Q: The target is a bacterial UPF0033 domain-containing protein: MNTVLDKDVLEESERKFRAQEVDKELNLKGKVCPYTFIESMLALEDMEIGDVLRVIVDYPPAVCDVPKSLKNEGYEILDVRPVNETDWAILVKNTEFK

The starting antibody Fv, with heavy (H:) and light (L:) chains each numbered sequentially, is: VH: EVKLHQSGAELVNPGASVKISCKAPGYTDDVNLYEWVKQRPGHGLEWIGEIAEALNYINYNEKFKDKATFTADTSSNTAYMQLSSLTSDDSAVYYCAKDAYDYWGQGTTVTVSS VL: DIELTQSPSSMYASLGERVTITCKASQDIEFALNWFQQKPGKSPKTLIYHAKFLQDGVPSRFSGSGSGQDYSLIISSLEFEDMGIYYCLQNSKRPSTFGGGTKLELK

Predicted starting complex, target first:
Amino acid sequence: MNTVLDKDVLEESERKFRAQEVDKELNLKGKVCPYTFIESMLALEDMEIGDVLRVIVDYPPAVCDVPKSLKNEGYEILDVRPVNETDWAILVKNTEFK
Amino acid sequence: EVKLHQSGAELVNPGASVKISCKAPGYTDDVNLYEWVKQRPGHGLEWIGEIAEALNYINYNEKFKDKATFTADTSSNTAYMQLSSLTSDDSAVYYCAKDAYDYWGQGTTVTVSS
Amino acid sequence: DIELTQSPSSMYASLGERVTITCKASQDIEFALNWFQQKPGKSPKTLIYHAKFLQDGVPSRFSGSGSGQDYSLIISSLEFEDMGIYYCLQNSKRPSTFGGGTKLELK
């Protein structure tokens, strides 16, 4: 049985995280909703279409809220994964929306 | 439209317990945040709490901390809420919601007999 | 706990009318406010999230505004299908709390 907190699963996720190629990383540890979503969207607006943003969060509700809210605004969520026991990475492609 | 499916209505005696299920259809994300909400006629909506099993995260409204217990089964895409020591005040419709209230269940009516 | 006060508690409005429903929080909730519609016998449906963002699939006649403690749901031109009860929810601070609801009826 594999869980997010399983040591082997976490180690594999951390390896995949380190292998990601991104155009910008946004560290939102310590932030809560809706600022985690709002700051992510502001960062995407300053990036080129097709660029990849990686967002780091440590607030559990934001791990669900940020991908959902960005999808609703037309951005593409490429990946959501743990970085360590407390931090999560959300990988977002800057797509032209609307 | 994707909807959550909740278990059926319950008619129970005071002091009993019930366990309400909330099943998400088909494919789900690796991380799911479920919300539980109580609605009584004339009392509006009350937030009971939330659970994200993949994050080892549960947050109960203090008002319900001794009343409700959340669990989830990721393999079946199902969240559960158990209500214990039921009284007439627990008679209500109970909703689950998922992904920042993007999806709502149809509601489960619990009636505690007198 | 953060209290939400909705106004009005009920109202009548005509088709095509602009409708405004307000939600006042007991403290700054920093845009962490959702609006829901509930029709009789149905579960709630999300209209607006994060104070001003339209949920996918919701008609554009719905909009949200506000900041700090004062938020509004606006229906630019009321339609028959908009009858129901409207709720605000804050999720700025746990426990999340709902407003008392606003019943919207057609004249």

A: The structures and binding effects are computed, not measured, and may be mistaken.

Q: What happens with aspartate in place of H:Tyr57 and proline in place of L:Arg94?

A: Predicted affinity is far lower, so the starting design remains the baseline. H:Tyr57, in CDR-H2, rests against target Pro60 and Pro61, while L:Arg94, in CDR-L3, only grazes target Tyr59 and Pro61. The variant has no reliable structure. Aromatic rings pack well against proline, so a small, charged aspartate may be a poor replacement, though the new proline could also distort its loop.

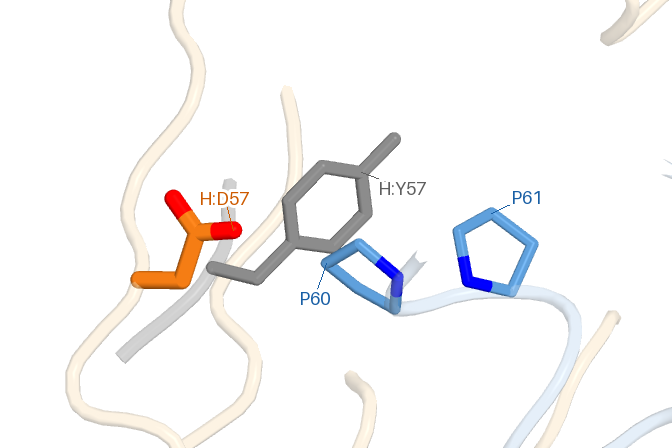
Aspartate (new side chain, orange) in place of H:Tyr57 (old side chain, gray), with target Pro60 and Pro61 in blue. These views use one predicted model apiece and draw its polar contacts as dashes; a bond that most other predictions lack is treated as absent in the text.

Q: How about methionine in place of H:Ala100 and glycine in place of L:Ser92?

A: This design comes out ahead in the prediction and becomes the baseline. In CDR-H3, alanine scarcely reaches target Asp65 and Lys68, whereas methionine packs against both, plausibly filling spare room with its long, flexible side chain. L:Ser92 has no stable contact, and the glycine just brushes target Cys33 and Tyr59. Either substitution could contribute.

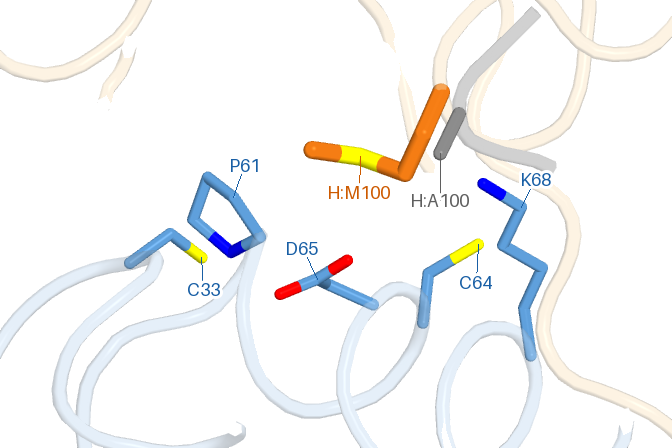
Methionine in place of H:Ala100, with target Cys64, Asp65 and Lys68.

Q: And tryptophan in place of H:Leu55, with asparagine in place of H:Met100?

A: Computed binding goes down sharply. H:Leu55, in CDR-H2, sits on a hydrophobic patch of target Pro60, Val63 and Trp88. Tryptophan keeps target Trp88 but otherwise meets Leu5, Pro82 and Glu85, suggesting it is too large for the same spot. Asparagine makes only glancing contact where methionine packs. Elsewhere, the light chain loses hydrogen bonds to target Ser69 and Glu73.

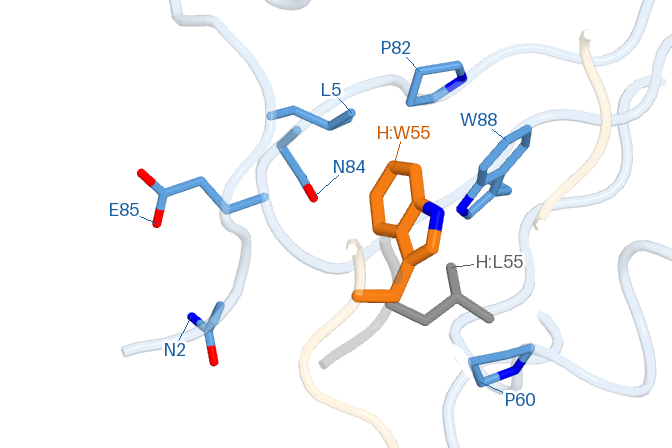
Tryptophan in place of H:Leu55 near target Leu5, Pro82 and Trp88, with the old binder laid onto the new pose.

Q: What about threonine in place of H:Asp99 and arginine in place of H:Asp102?

A: The design falls far behind in the prediction, and its placement is uncertain. In the baseline's CDR-H3, H:Asp99 lies against target Cys64 and H:Asp102 forms a salt bridge with target Lys68. Arginine would put a positive charge opposite that lysine, so repulsion is a plausible part of the loss.

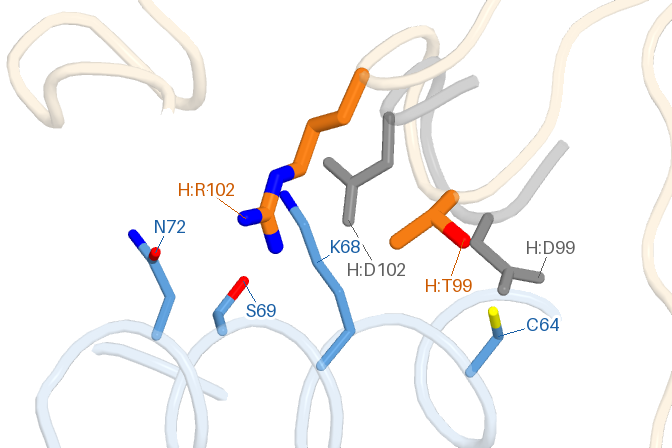
Arginine in place of H:Asp102 and threonine in place of H:Asp99, overlaid on the earlier pose near target Cys64 and Lys68.

Q: What comes of glycine in place of H:Asn56 and serine in place of L:Ala32?

A: Predicted affinity is higher, and both substitutions join the baseline. H:Asn56 has no lasting contact, but now the glycine and its neighbour H:Leu55 both form backbone-to-backbone hydrogen bonds with target Asn2. Glycine's conformational freedom may let CDR-H2 settle against the target's N-terminus. H:Leu55 also gains target Met1, and H:Val31 takes over from H:Asp99 against target Cys64. The serine, in CDR-L1, skims target Cys33 and Pro34 as alanine does, leaving its share unclear.

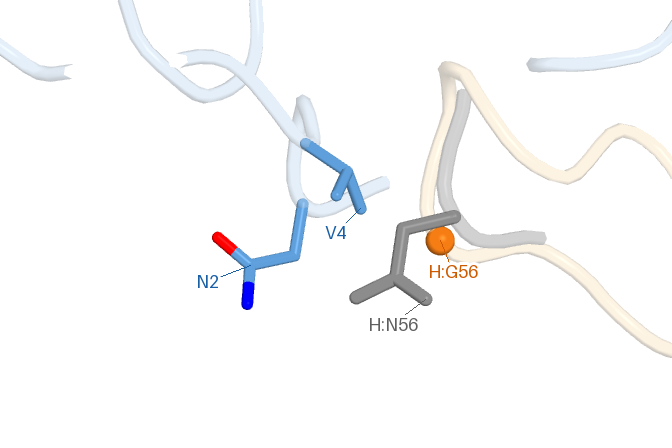
Glycine in place of H:Asn56, with target Asn2 and Val4.

Q: How does tyrosine in place of H:Leu55 fare, with proline in place of L:Glu30?

A: It comes out well behind in the prediction. Tyrosine touches target Pro60 and hydrogen-bonds to target Trp88, but the packing against target Met1 and Val63 disappears, as do both backbone bonds to target Asn2. Proline stays against target Tyr35 without glutamate's hydrogen bond. The new polar contact apparently cannot offset these losses.

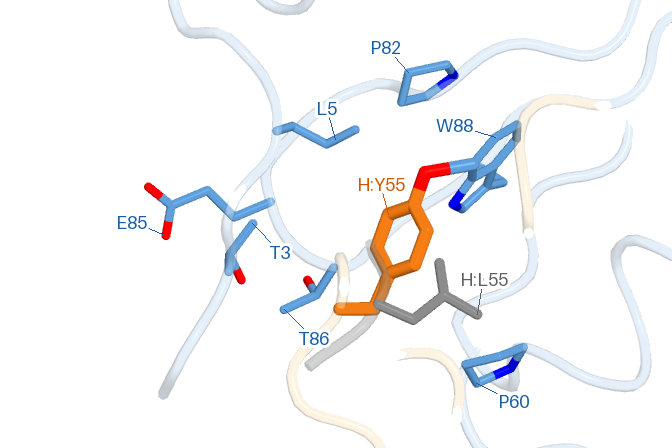
Tyrosine in place of H:Leu55 near target Pro60 and Trp88, with the old binder laid onto the new pose.

Q: Suppose there is lysine in place of H:Leu55, serine in place of H:Asp99 and glutamate in place of L:Asp56?

A: Predicted affinity is much lower, with no dependable structure to inspect. Lysine would bring a charge onto leucine's hydrophobic patch, which seems the likeliest problem. The other side chains have less evident roles in the baseline: H:Asp99 only grazes target Lys68, and L:Asp56 bonds to target Asn72 through its backbone.

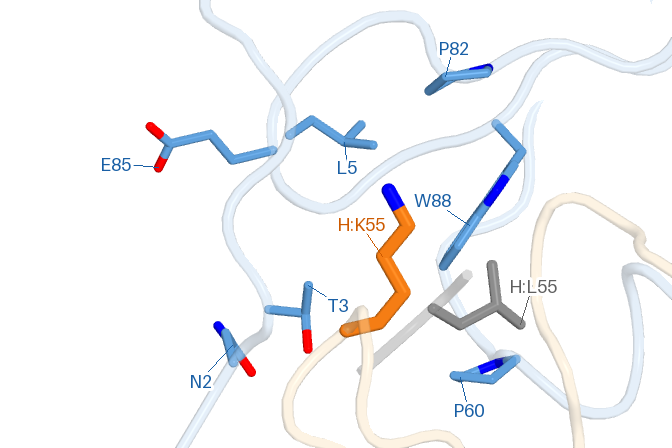
Lysine in place of H:Leu55, with target Asn2, Pro60 and Trp88.

Q: What about glutamine in place of H:Gly56, glutamate in place of H:Tyr57 and lysine in place of L:Ser32?

A: Computed binding goes down steeply, and the new contacts cannot be assigned. Glutamine may disfavor the backbone shape that pairs with target Asn2, glutamate removes the ring covering target Pro60 and Pro61, and lysine might crowd target Cys33 and Pro34. Their effects cannot be separated.

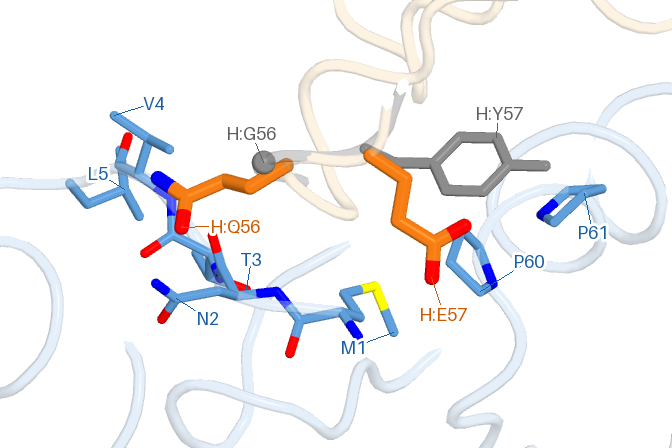
Glutamate in place of H:Tyr57 and glutamine in place of H:Gly56, overlaid on the earlier pose near target Asn2, Pro60 and Pro61.

Q: And tyrosine in place of H:Met100, methionine in place of L:Phe31 and tyrosine in place of L:Gln55?

A: In the prediction this design lands far behind, without a settled binding position. The baseline's H:Met100 and L:Gln55 both meet target Lys68, the first by packing and the second by a hydrogen bond, so two bulky rings may overfill that region. L:Phe31 has only light contact with target Pro34 and Tyr35 to lose.

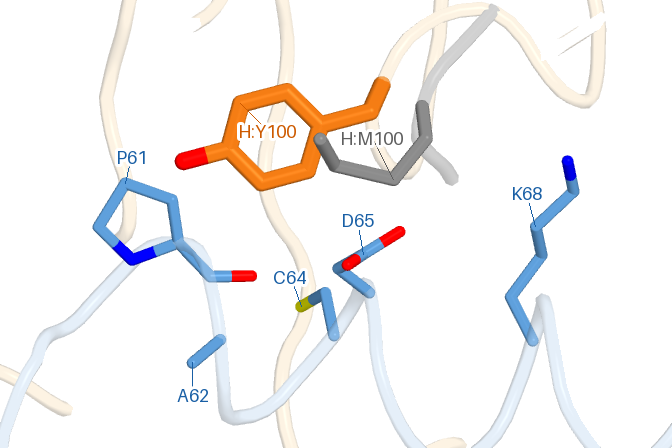
Tyrosine in place of H:Met100, overlaid on the earlier pose near target Asp65 and Lys68.

Q: What does proline in place of H:Glu53 do, alongside alanine in place of H:Met100?

A: Predicted affinity is lower. Glutamate and proline alike hardly touch target Val4, while alanine gives up methionine's packing against target Asp65 and Lys68. This agrees with the earlier gain when methionine enters, although proline could also be stiffening CDR-H2 unhelpfully.

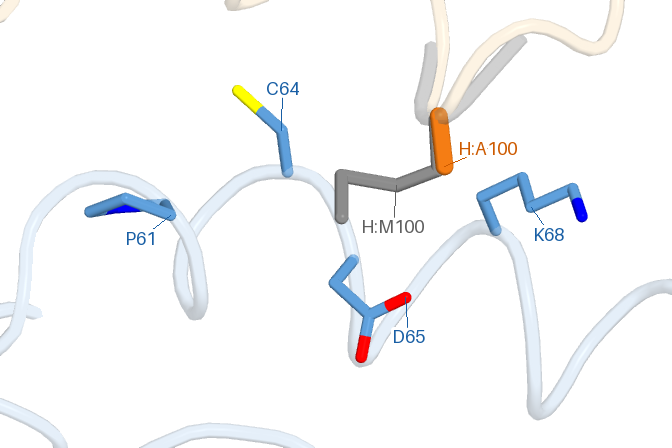
Alanine in place of H:Met100, with target Asp65 and Lys68.

Q: How about glycine in place of H:Asp102 and aspartate in place of L:Ser32?

A: Computed binding goes down by a wide margin. Glycine loses the salt bridge and packing with target Lys68, and CDR-H2 loses backbone bonds from H:Ala54 to target Val4 and from H:Leu55 to target Asn2. The new aspartate sits more firmly against target Pro34, and H:Asp29 gains a salt bridge to target Lys71, but these do not appear to compensate.

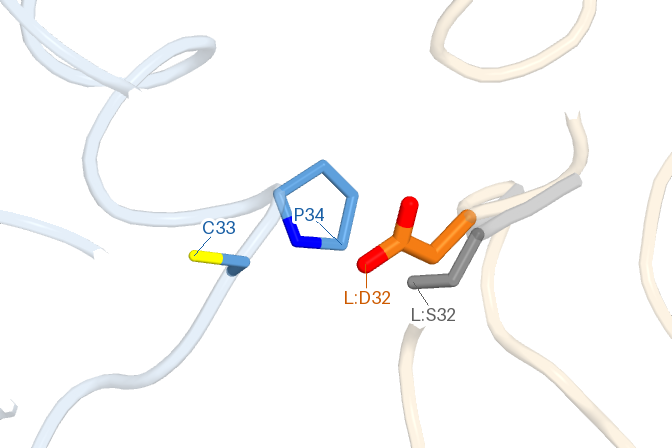
Aspartate in place of L:Ser32, with target Cys33 and Pro34.

Q: What follows from serine in place of H:Leu55 and histidine in place of H:Met100?

A: The pair gives far lower predicted affinity and no trustworthy complex. Serine is probably too small and polar to cover target Met1, Pro60, Val63 and Trp88 as leucine does. Histidine's rigid ring may also fit less readily than methionine along target Asp65 and Lys68.

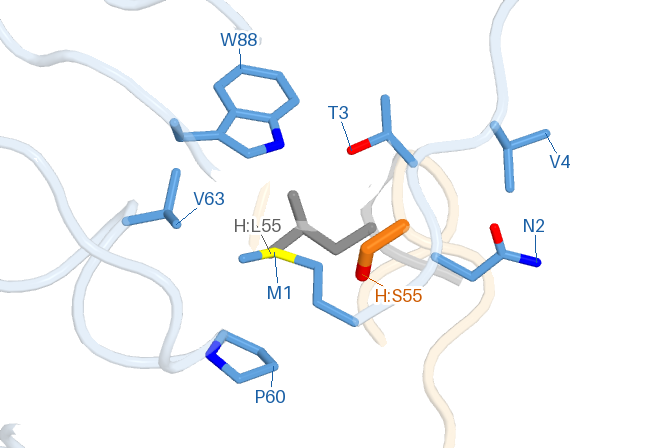
Serine in place of H:Leu55, overlaid on the earlier pose near target Met1, Pro60, Val63 and Trp88.

Q: And lysine in place of H:Leu33, with threonine in place of L:Tyr49?

A: That design comes out far behind in the prediction. Lysine, in CDR-H1, retains leucine's contacts with target Pro61 and Cys64 and adds a salt bridge to target Asp65, as does L:Arg94. However, the framework residue L:Tyr49 lies against target Phe37, Ser69 and Asn72 and hydrogen-bonds to Asn72 and Glu73, whereas threonine scarcely reaches Asn72. The backbone bonds to target Asn2 also vanish. The added charge pairs seem insufficient to replace all this.

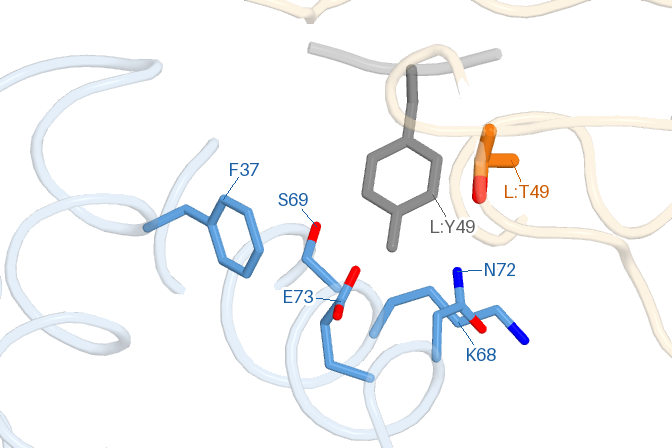
Threonine in place of L:Tyr49, with target Phe37, Ser69, Asn72 and Glu73.

Q: What about methionine in place of H:Tyr57, tryptophan in place of H:Asp102 and leucine in place of L:Arg94?

A: Computed binding goes down greatly, and the arrangement of the complex is unclear. Tryptophan cannot supply aspartate's salt bridge to target Lys68, and methionine lacks tyrosine's flat face for target Pro60 and Pro61. Both may matter more than the faint contacts of L:Arg94.

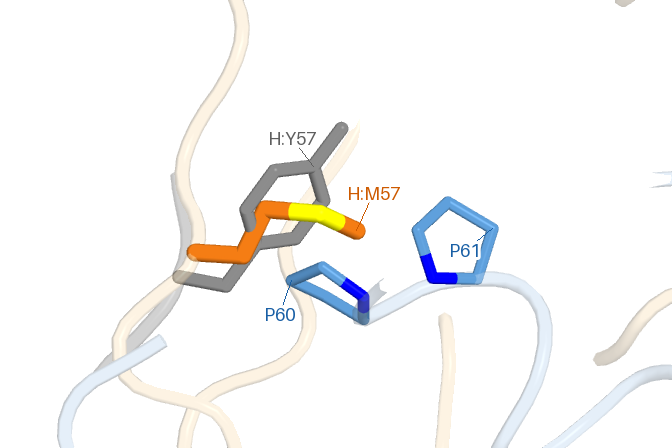
Methionine in place of H:Tyr57, overlaid on the earlier pose near target Pro60 and Pro61.

Q: What happens with glycine in place of L:Phe31, glutamine in place of L:Asn91 and serine in place of L:Pro95?

A: Computed binding goes up, and all three enter the baseline. Phenylalanine brushes target Pro34 and Tyr35, glycine only Pro34, and neither CDR-L3 position holds a contact before or after. The gains appear in CDR-L2, where L:His50 now packs against target Asp65 and L:Phe53 against target Ile38. The light chain may seat more closely, but the contacts do not reveal which substitution is responsible.

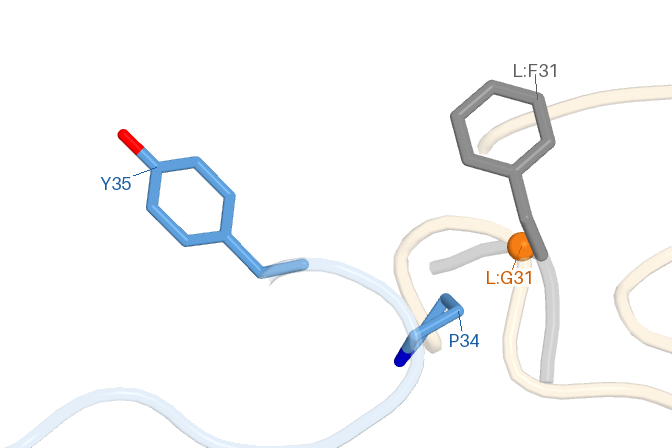
Glycine in place of L:Phe31, with target Pro34 and Tyr35.

Q: How does arginine in place of H:Leu55 fare, with asparagine in place of L:Ser32?

A: Predicted affinity is far lower. Arginine keeps target Trp88 but leaves Met1, Pro60 and Val63 for Leu5 and the backbone of Glu85, perhaps because its charge needs a polar partner. Asparagine packs against target Pro34. The binder shifts, picking up other contacts but losing the backbone bonds to target Asn2 and Val4.

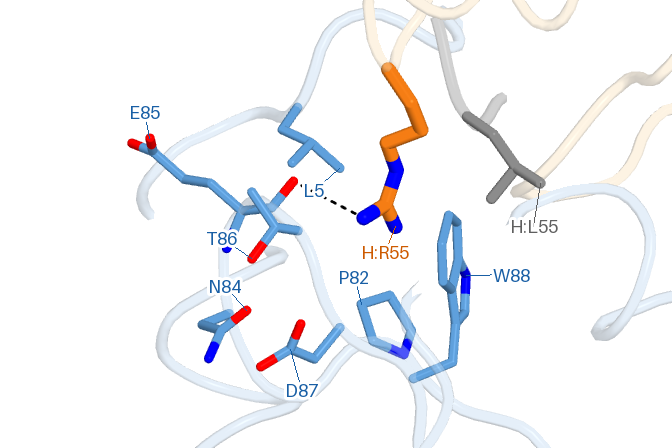
Arginine in place of H:Leu55, with target Leu5, Glu85 and Trp88.

Q: And serine in place of H:Ala54, aspartate in place of L:Gln91 and lysine in place of L:Arg94?

A: This one comes out behind in the prediction. Serine preserves alanine's backbone bond to target Val4, and neither light-chain position engages the target consistently in either design. The contacts leave the decline unexplained.

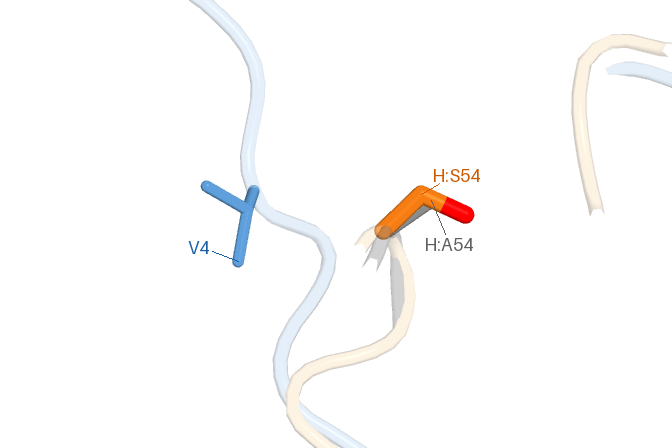
Serine in place of H:Ala54, with target Val4.

Q: What about tyrosine in place of H:Ala54 and histidine in place of L:Tyr49?

A: Computed binding goes down heavily, and no reliable structure emerges. A large ring might obstruct the close backbone approach to target Val4. Histidine is shorter than tyrosine and may fail to span target Phe37, Asn72 and Glu73.

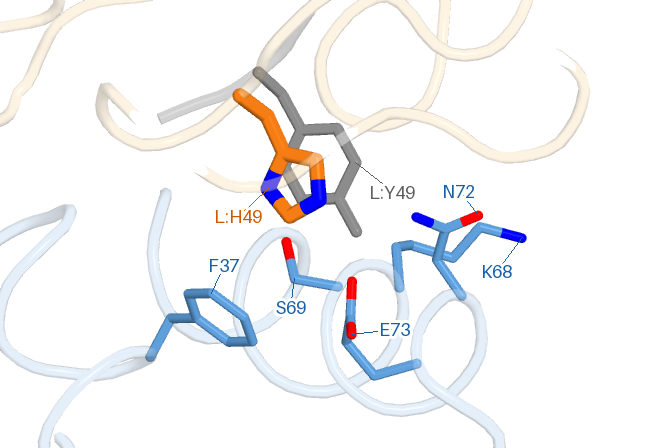
Histidine in place of L:Tyr49, with target Phe37, Ser69, Asn72 and Glu73.

Q: Which design is best overall?

A: It is the baseline carrying H:Gly56, H:Met100, L:Gly31, L:Ser32, L:Gln91, L:Gly92 and L:Ser95. Its predicted affinity is far higher than the starting design's, and its interface is modelled with confidence. Its sequence is: VH: EVKLHQSGAELVNPGASVKISCKAPGYTDDVNLYEWVKQRPGHGLEWIGEIAEALGYINYNEKFKDKATFTADTSSNTAYMQLSSLTSDDSAVYYCAKDMYDYWGQGTTVTVSS VL: DIELTQSPSSMYASLGERVTITCKASQDIEGSLNWFQQKPGKSPKTLIYHAKFLQDGVPSRFSGSGSGQDYSLIISSLEFEDMGIYYCLQQGKRSSTFGGGTKLELK

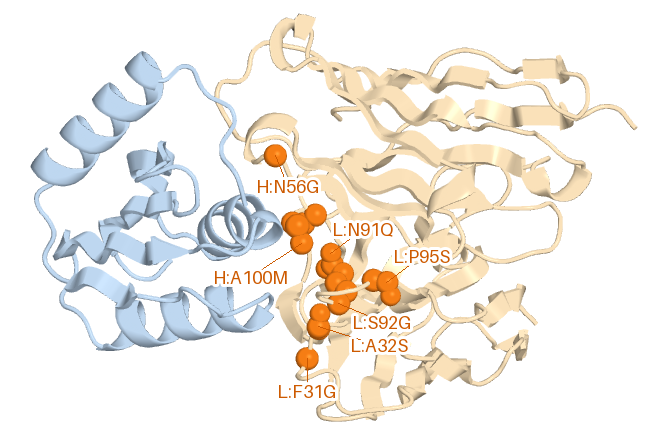
The final complex, with the target pale blue, the binder pale orange and side chains that differ from the start as orange spheres.

Q: So what does this target want from a binder?

A: The predictions favor a CDR-H2 whose backbone pairs with target Asn2 and Val4, with small residues at H:Ala54 and H:Gly56. Between them, the medium-sized, nonpolar H:Leu55 covers target Met1, Pro60, Val63 and Trp88. The aromatic H:Tyr57 rests on target Pro60 and Pro61, and H:Val31 and H:Leu33 extend the hydrophobic contact around target Cys64.

Around target Asp65 and Lys68, they favor the flexible H:Met100, a negative charge at H:Asp102 and a hydrogen-bonding L:Gln55. The rings of L:Tyr49, L:His50 and L:Phe53 gather on target Phe37, with the tyrosine also bonding to target Asn72 and Glu73. Small residues appear to suit L:Gly31 and L:Ser32.

The predictions argue against charged, small polar or bulky aromatic replacements for H:Leu55, against replacing H:Tyr57, L:Tyr49 or H:Asp102, and against trading established contacts for new salt bridges. Every design combines substitutions, so each preference at a single position remains an inference.